Antibody variants against an OsmC family protein

The target was an OsmC family protein from Enterobacteriaceae, and the sequence used may represent a single domain of it. The site lay mainly on two helical stretches and the short loop following the first, offering both charged side chains and nonpolar surface. Nothing was tested at the bench: every structure and every effect on binding was predicted by a model.

Target sequence: MLVASAASCYVMTLAAMMDARKLPEADITVETTLTGVLDAGLRIAHDVHIVFDEKASAEEIQRVEVLVESADSACMVGNLLRKGGVEVTVQGHLSV

Starting antibody Fv: VH: QVQLQQWGAGLLKPSETLSLTCGVYGESFSGYYWSWVRQPPGKRLEWIGEIKSSGSANYHPSLKSRVTISLDMSKNQFSLNLTSVTAADTAVYFCARLDLSYREDPYPWGQGTLVTVSS VL: DIQMTQSPSFVSASVGDRVTITCRASQGIGKDLAWYQQKPGKAPKLVIYAADKLKSGVPSRFSGSGSGTEFTLTISSLQPEDFATYYCQHDIFGVSFGQGTKLEIK

Predicted structure:
């Protein structure tokens, strides 16, 4: 439940950012993992894979690289988790 | 090294169409968002809209019904048309490259054009 | 649709003063925030990008900080050429500007 909520918030935030700037359509998948123990600290890590249409320009792909990090900073669920002491990280893997 | 220069008529009567053009010099038009921004006298900057080399445009919702931004790839230029102007459209109009606010270099702006809509 | 709210709207200060201007976003925007300086009759000029990175050629008395929804621009010791209007801007969820902060000499 917690992992699914964090992953959904992240993907929806990233997709909304890309749509707002009319960036190229892409296949976005995220693998979100929870590690650690409740009393010693929890960590959520998003592994984001973004596969673009071959028409995407290098500049557009670079913009999406920035959005991978921005979506994490803007994600409400992730920020609530951080306030609760959970470490949240993201790593993007972009390809055509 | 990128420079923007803009031109167009600065004095209009109500109901006329505002038409401005921006030339992009020193780099290719491709791969960037190119914006029009206006500033009424003594007021805040107001984003009008943007266009990229595919011809895809985004407009501020309050202006969408009256605004068209278009491009001419062969001349490396983009333009603004705003129909049915009123005195409320009096402003300095700028073209600019307003990419994501993480880019190190550069954020070029045109020199500005005062457009006055007389009564 | 993100609203950018600057405070204060107006600052009266003397040469040598330290000034802090705040920009608040209605939702989180990471570090995707720029600060511009605009003098009368001129186009805005970039001062800070990525919330806290100084544009090349801008004096080191300018600094930026913040992330998420709260951002600040600080001028550590005002000089005569710093009196201008300052705008924050983001472009992640579309483009918006703050309403501006006018910095005037006391």
């Amino acid at each position: 439940m917690l992992v699914a909520s964090a992953a959904s918030c992240y993907v929806m935030t990233l997709a909304a950012m890309m749509d707002a700037r009319k960036l190229p359509e892409a296949d976005i998948t995220v693998e979100t993992t929870l590690t650690g123990v409740l009393d010693a600290g929890l960590r959520i890590a998003h592994d984001v894979h973004i596969v673009f249409d071959e028409k995407a320009s290098a500049e557009e792909i670079q913009r999406v690289e920035v959005l991978v990090e921005s979506a994490d900073s803007a994600c409400m669920v992730g920020n609530l988790l951080r306030k609760g002491g959970v470490e949240v990280t993201v790593q993007g893997h972009l390809s055509v | 090294q990128v420079q923007l220069q803009q031109w167009g008529a600065g004095l209009l009567k109500p109901s006329e169409t505002l038409s401005l053009t921006c030339g992009v010099y020193g780099e290719s038009f491709s791969g960037y968002y190119w914006s029009w921004v206006r500033q009424p006298p003594g007021k805040r900057l107001e984003w009008i809209g943007e266009i990229k080399s595919s011809g895809s445009a985004n407009y501020h919702p309050s202006l969408k019904s009256r605004v068209t931004i278009s491009l001419d790839m062969s001349k490396n230029q983009f333009s603004l048309n705003l129909t049915s102007v009123t005195a409320a459209d009096t402003a300095v109009y700028f073209c600019a490259r307003l990419d994501l606010s993480y880019r190190e270099d550069p954020y070029p702006w045109g020199q500005g054009t005062l457009v006055t809509v007389s009564s | 649709d993100i609203q950018m709210t600057q405070s204060p709207s107006f600052v009266s200060a003397s040469v040598g003063d330290r000034v802090t201007i705040t920009c608040r976003a209605s939702q989180g925007i990471g570090k995707d925030l720029a600060w511009y300086q605009q003098k009368p009759g001129k186009a805005p000029k970039l001062v800070i990008y990525a919330a806290d990175k100084l544009k090349s050629g801008v004096p080191s008395r300018f600094s930026g900080s913040g992330s998420g929804t709260e951002f600040t621009l600080t001028i550590s010791s005002l000089q005569p050429e710093d009196f201008a209007t300052y705008y924050c801007q983001h472009d992640i969820f579309g483009v918006s500007f703050g309403q501006g902060t006018k910095l005037e000499i006391k």

The prefixes H: and L: mark the binder's heavy and light chains, each numbered sequentially; residues without a prefix belong to the target. At the start, H:Glu50, H:Lys52 and H:Asp99 formed salt bridges with Arg21, Glu60 and Arg63, respectively, while CDR-L3 rested on Ala16, Met17 and Leu67. Each variant was made from, and compared with, the best design so far, called the parent sequence.

1. The first variant had glutamate in place of H:Tyr32, which grazed Arg63, and asparagine in place of L:Asp91, whose backbone hydrogen-bonded to Arg21. The predicted call: worse. No reliable bound arrangement emerged, and the parent sequence stayed. Removing a negative charge near Arg21 may have hurt, but the two mutations could not be judged separately.

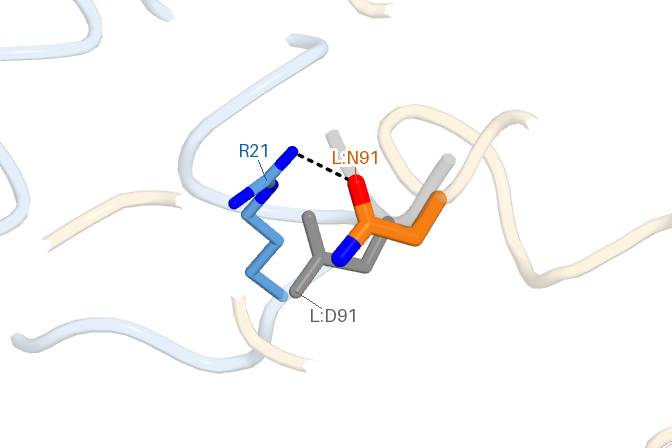
Asparagine in place of L:Asp91 near Arg21, with the old side chain gray, the new one orange and the target blue. Throughout, dashed lines are the polar contacts of just the one model drawn; the text goes by what most predictions agree on, which may be fewer bonds.

2. Valine went in place of L:Ile92, which lay against Met17 and Leu67. With this mutation, binding was likely to be better, and the variant became the parent sequence. Valine kept both contacts, and H:Leu100 gained packing on Arg21 and Leu67, although H:Ala57 lost its backbone hydrogen bond to Lys22. Trimming one carbon perhaps let the neighboring loops settle closer while keeping the patch nonpolar.

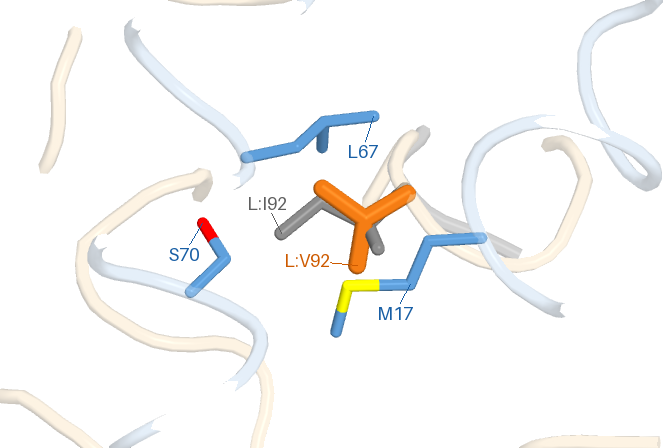
Valine in place of L:Ile92, with Met17, Leu67 and Ser70.

3. Next came serine in place of L:Phe93, whose ring covered Ala16, Met17 and Ala74. Here the mutation sharply lowered predicted binding, and it was dropped. Serine only brushed Ala20 and Arg21. L:Val92 reached Ser70, but H:Gly31 and H:Leu100 lost contact with Arg63. Alanines leave room on a helix face for a partner's hydrophobic side chain, and serine was probably too small and polar to fill it.

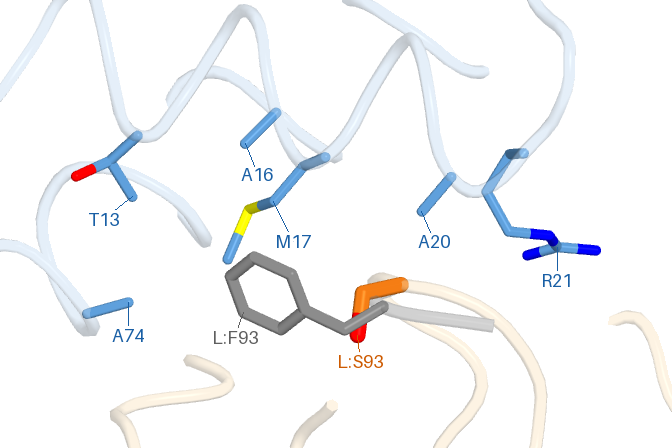
Serine in place of L:Phe93, with Ala16, Met17, Ala20, Arg21 and Ala74.

4. This variant paired tyrosine in place of H:Lys52 with glutamine in place of L:Gly94. The lysine had bound Glu60 and the backbone of Lys22; the glycine skimmed Ala20 and Arg21. Computationally, the variant bound less favorably than the parent sequence and was set aside. Tyrosine leaned on Glu60 without either polar link, and glutamine hardly met Arg21. L:Asp91 gained a salt bridge to Arg21, while H:Leu100 lost packing. The missing positive charge was a plausible cause, though not an isolated one.

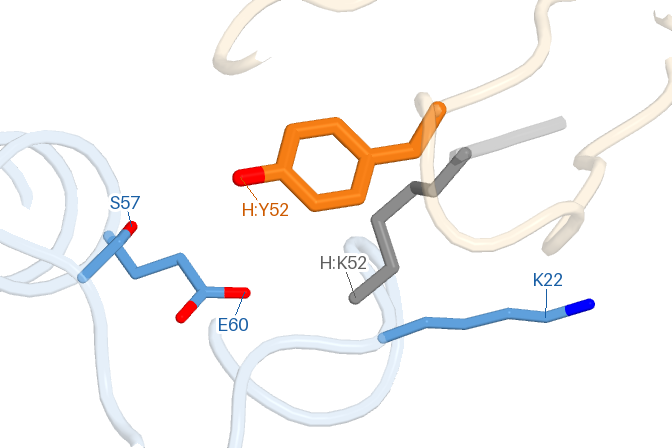
Tyrosine in place of H:Lys52, with Lys22, Ser57 and Glu60.

5. Threonine was put in place of H:Ala57, a CDR-H2 residue in marginal contact with Lys22. All told, the variant was predicted to bind more weakly, so the parent sequence stood. Threonine was just as peripheral. Elsewhere, L:Asp91 gained a salt bridge to Arg21, while H:Gly31 and H:Leu100 let go of Arg63. The local contacts did not explain the decline.

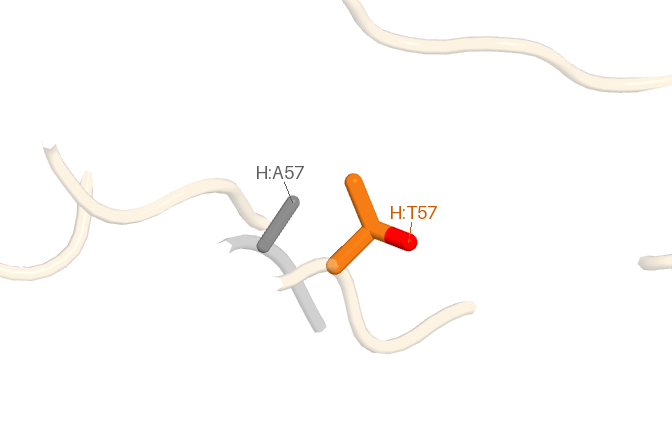
Threonine in place of H:Ala57, with no target residue close enough to be drawn.

6. Glycine in place of H:Tyr32, at the fringe of Arg63, was combined with methionine in place of L:Phe93, on Ala16, Met17 and Ala74. Once both were in the sequence, predicted affinity was higher, and both were carried forward. Methionine covered Ala16, Met17 and Ala20, and the glycine backbone hydrogen-bonded to Glu59. New links joined H:Arg97 to Glu59, H:Arg103 to Gln62 and L:Ile29 to Ser70, although H:Gly31 and H:Leu100 lost contacts. Removing the tyrosine ring may have opened access to Glu59 while flexible methionine kept the nonpolar patch covered, but neither mutation could claim the gain alone.

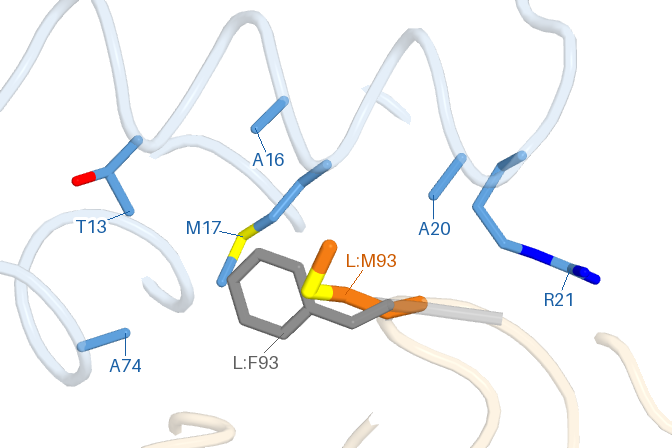
Methionine in place of L:Phe93, with Ala16, Met17, Ala20, Arg21 and Ala74.

7. Proline was tried in place of H:Glu50, the salt-bridge partner of Arg21. The computed call: far worse. The model could not place the variant with confidence, and it was discarded. Proline has no charge to offer arginine and lacks a backbone NH, so it could have both broken the ion pair and distorted the strand leading into CDR-H2.

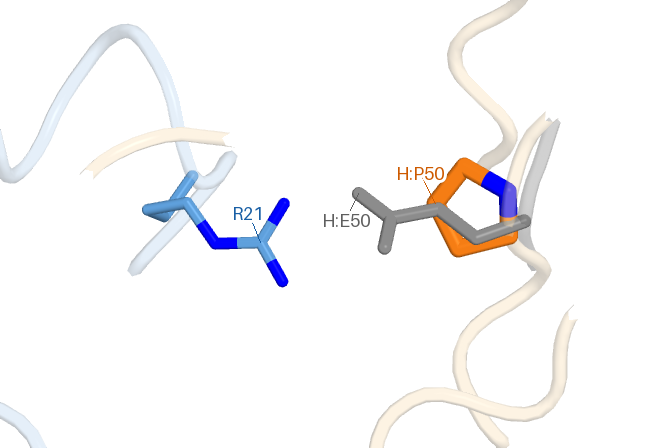
Proline in place of H:Glu50 beside Arg21, with the variant laid onto the earlier design's pose.

8. Isoleucine in place of H:Leu98, which had no lasting target contact, came with aspartate in place of L:Gly94, at the edge of Arg21. With these mutations, binding was likely to be comparable, and the parent sequence was retained. Both new residues merely grazed Arg21. An acid near an arginine can look promising, but this one formed no salt bridge, which may explain why little changed.

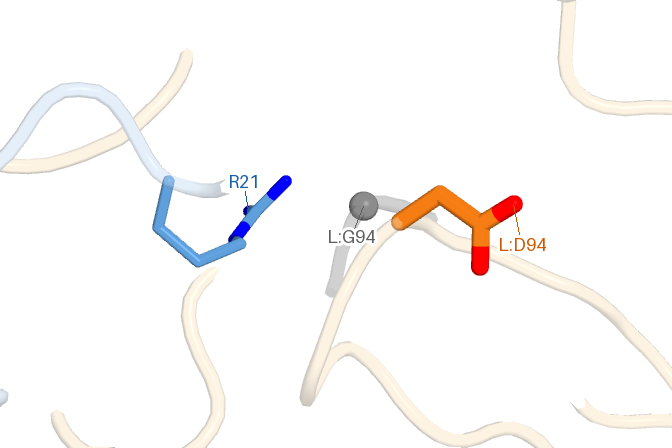
Aspartate in place of L:Gly94, with Arg21.

9. Tyrosine returned in place of H:Gly32, whose backbone bonded to Glu59, together with aspartate in place of L:Gly94, beside Arg21. Here the pair lowered predicted binding and was not kept. Tyrosine lay against Glu59, and both H:Arg97 and H:Arg103 lost their salt bridges to it. H:Tyr102 left Val66, H:Ser101 met Arg63, and the aspartate stayed peripheral. Since that aspartate had been tolerated in variant 8, the likelier cause was the ring crowding the arginines away from Glu59.

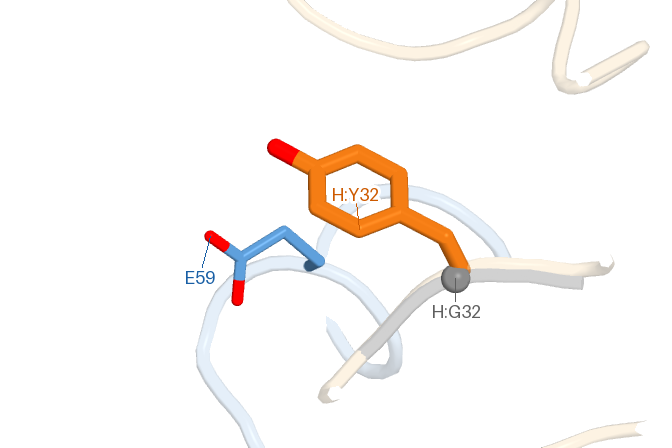
Tyrosine in place of H:Gly32, with Glu59.

10. Glutamine stood in place of H:Arg97, the CDR-H3 residue paired with Glu59. Computationally, this binder compared unfavorably with the parent sequence, which stayed. Glutamine made no persistent contact, and H:Arg103 lost its hydrogen bond to Gln62. Although polar, glutamine is shorter and uncharged, suggesting that the position needed arginine's reach, its charge or both.

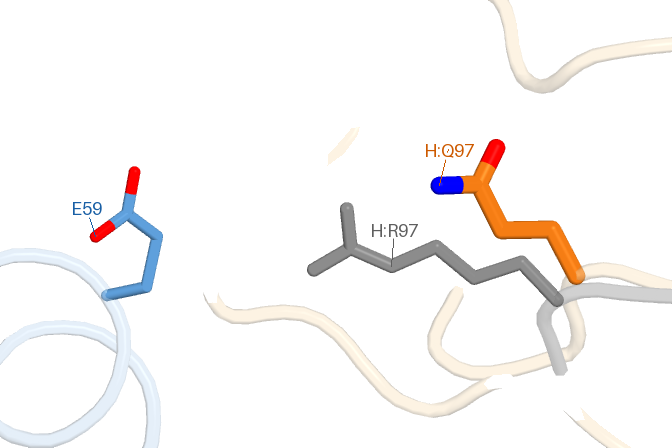
Glutamine in place of H:Arg97, with Glu59.

11. Two aromatics were introduced: tyrosine in place of H:Ser30, which brushed Glu59, and phenylalanine in place of L:Gly94, which brushed Arg21. All told, the variant was expected to bind much more weakly, and it was abandoned. Tyrosine remained marginal and phenylalanine found no stable partner, though the L:Met93 backbone gained a hydrogen bond to Arg21. Either ring might have strained its loop, but the contacts did not account for so large a drop.

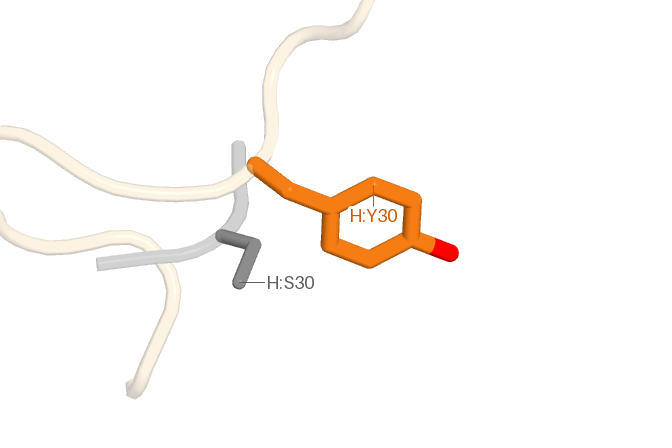
Tyrosine in place of H:Ser30, with no target residue close enough to be drawn.

12. Threonine in place of H:Ala57, just touching Lys22, was joined by tyrosine in place of L:Gly30, whose backbone hydrogen-bonded to Ser73. Once these were made, modelled affinity was higher, and the variant became the parent sequence. Tyrosine kept the backbone bond and added packing on Glu69 and Ser70; threonine stayed on the margin. H:Lys52 gained packing on Lys22, while L:Ile29 lost its bond to Ser70. The ring's coverage of fresh helix surface was the likelier benefit, since threonine alone had fared worse in an earlier background, but tyrosine was never tried alone.

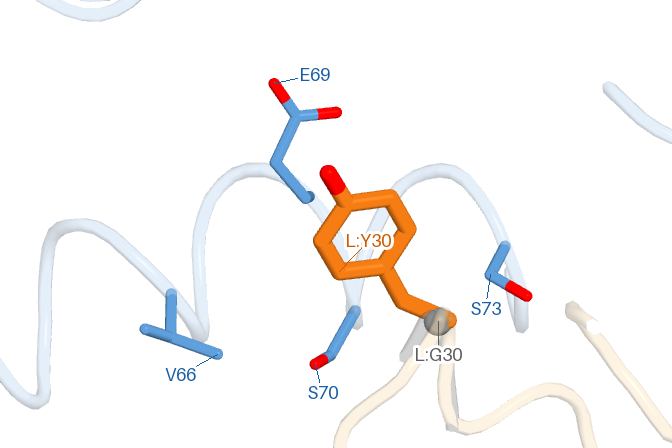
Tyrosine in place of L:Gly30, with Val66, Glu69, Ser70 and Ser73.

13. Serine was set in place of H:Lys52, which paired with Glu60, lay along Lys22 and hydrogen-bonded to its backbone. The modelled call: worse, leaving the parent sequence unchanged. Serine only skimmed Glu59, and the interface shifted. H:Tyr33 moved from Arg21 to Arg63, H:Ser56 left Lys22, H:Glu50 gained a salt bridge to Arg63, and H:Ser53 bonded to Glu59. Together with variant 4, this suggested that the long, positive lysine held CDR-H2 in register with the target's loop.

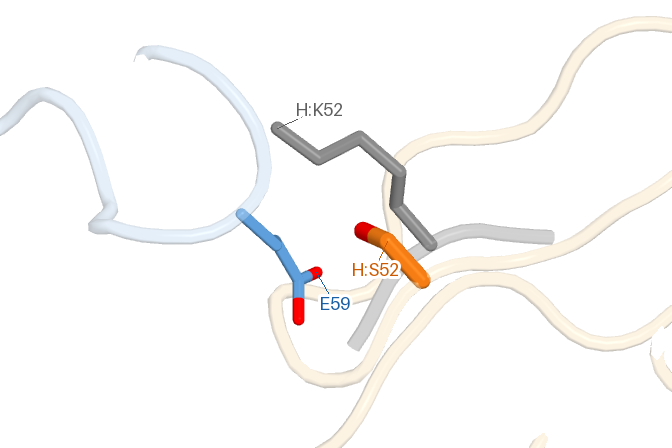
Serine in place of H:Lys52 near Glu59, with the old binder laid onto the new pose.

14. Tyrosine in place of H:Gly32, by now only lightly touching Glu59, was tried by itself. With this mutation, binding was likely to be far poorer, and glycine stayed. No trustworthy complex was obtained. The starting design had accommodated tyrosine here, so the need for space presumably arose once the CDR-H3 arginines engaged Glu59. A residue with little contact of its own could still matter for the room it left.

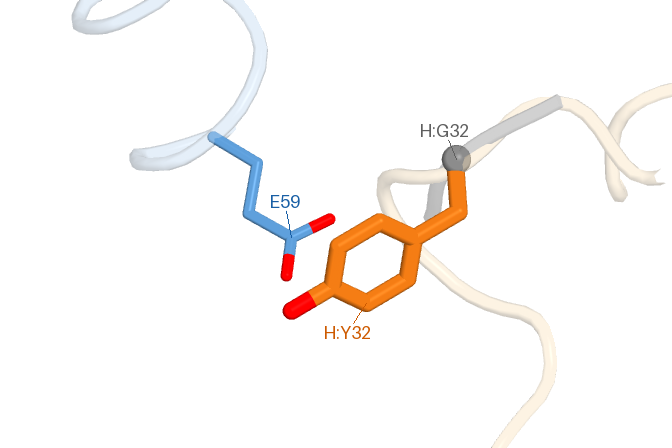
Tyrosine in place of H:Gly32 near Glu59, with the variant laid onto the earlier design's pose.

15. Glutamine in place of L:Asp91 accompanied tyrosine in place of L:Val92. The aspartate had made backbone hydrogen bonds to Arg21 and Arg63 and a salt bridge to Arg63; the valine rested on Met17. Here the mutations greatly lowered predicted binding, and neither was kept. The binding geometry became uncertain. Losing the charge, forcing a ring into a spot that suited valine, or both could have been responsible.

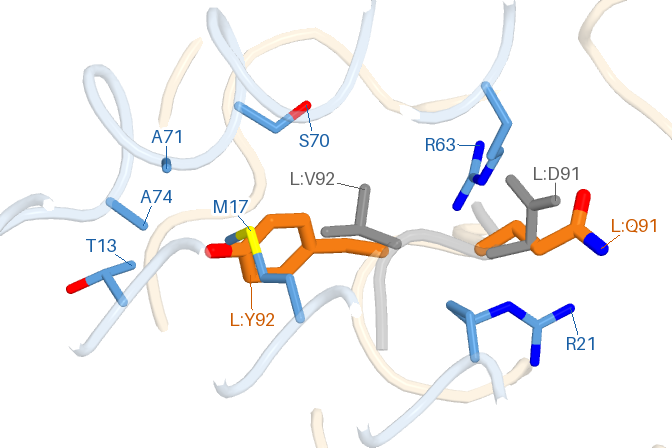
Glutamine in place of L:Asp91 and tyrosine in place of L:Val92, laid onto the earlier design's pose, with Met17, Arg21, Arg63 and Ser70.

16. Proline went in place of H:Gly31, which grazed Glu59, and threonine in place of H:Arg103, which held Glu59 by a salt bridge and Gln62 by a hydrogen bond. Computationally, the variant bound far less favorably than the parent sequence and was dropped. Proline pressed on Glu59, threonine scarcely reached Gln62, and H:Tyr102 lost packing on Gln62 and Arg63. Removing the arginine probably loosened CDR-H3, although proline's stiffening of CDR-H1 may have contributed.

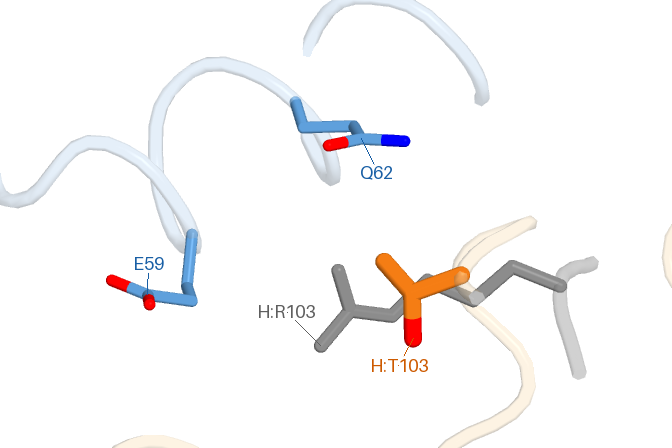
Threonine in place of H:Arg103, with Glu59 and Gln62.

17. Asparagine in place of L:Gly28, which skirted Met17, Ser70, Ser73 and Ala74, was paired with glutamate in place of L:Asp91, the partner of Arg21 and Arg63. All told, the variant was predicted to bind much more weakly, and the parent sequence remained. The model found no dependable placement. Glutamate preserved the charge, so its extra length may have been the problem, or asparagine may have crowded the helices.

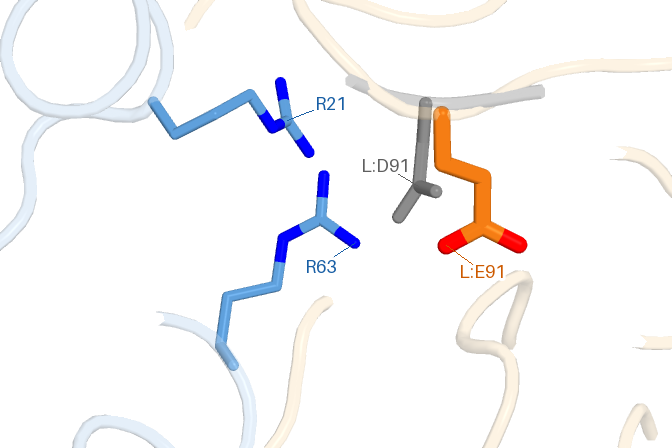
Glutamate in place of L:Asp91 near Arg21 and Arg63, with the variant laid onto the earlier design's pose.

The best design was variant 12, carrying H:Gly32, H:Thr57, L:Tyr30, L:Val92 and L:Met93. Its predicted binding was far better than that of the starting design, and its interface was modelled with moderate confidence.

Final antibody Fv: VH: QVQLQQWGAGLLKPSETLSLTCGVYGESFSGGYWSWVRQPPGKRLEWIGEIKSSGSTNYHPSLKSRVTISLDMSKNQFSLNLTSVTAADTAVYFCARLDLSYREDPYPWGQGTLVTVSS VL: DIQMTQSPSFVSASVGDRVTITCRASQGIYKDLAWYQQKPGKAPKLVIYAADKLKSGVPSRFSGSGSGTEFTLTISSLQPEDFATYYCQHDVMGVSFGQGTKLEIK

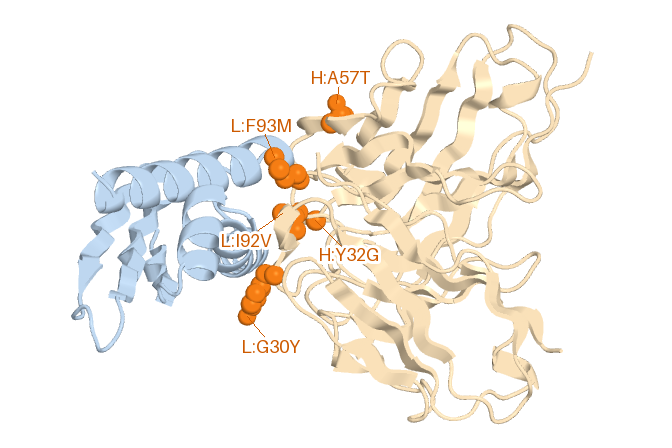
The whole final complex, with the target pale blue, the binder pale orange and side chains that differ from the start as orange spheres.

The predictions favored matching this target's charges with side chains of suitable reach. On the basic side, H:Glu50 met Arg21, while L:Asp32 and L:Asp91 met Arg63. On the acidic side, H:Lys52 met Glu60, and H:Arg97 and H:Arg103 met Glu59, with glycine at H:32 apparently leaving them room. H:Tyr33, H:Lys52 and H:Asn58 hydrogen-bonded to the target's backbone from Ala20 to Lys22.

For packing, the predictions favored compact valine at L:92 and a sizeable hydrophobic residue such as methionine at L:93, over Ala16, Met17 and Ala20. Tyrosines at H:102 and L:30 covered the helix from Gln62 to Ser70. The changes to avoid were removing the charge at H:50, H:52 or H:97, putting a small polar residue at L:93, and restoring a ring at H:32 once Glu59 was engaged. Replacing L:Asp91 or H:Arg103 was also disfavored, as was adding rings at H:30 and L:94, although those changes were only ever seen in pairs.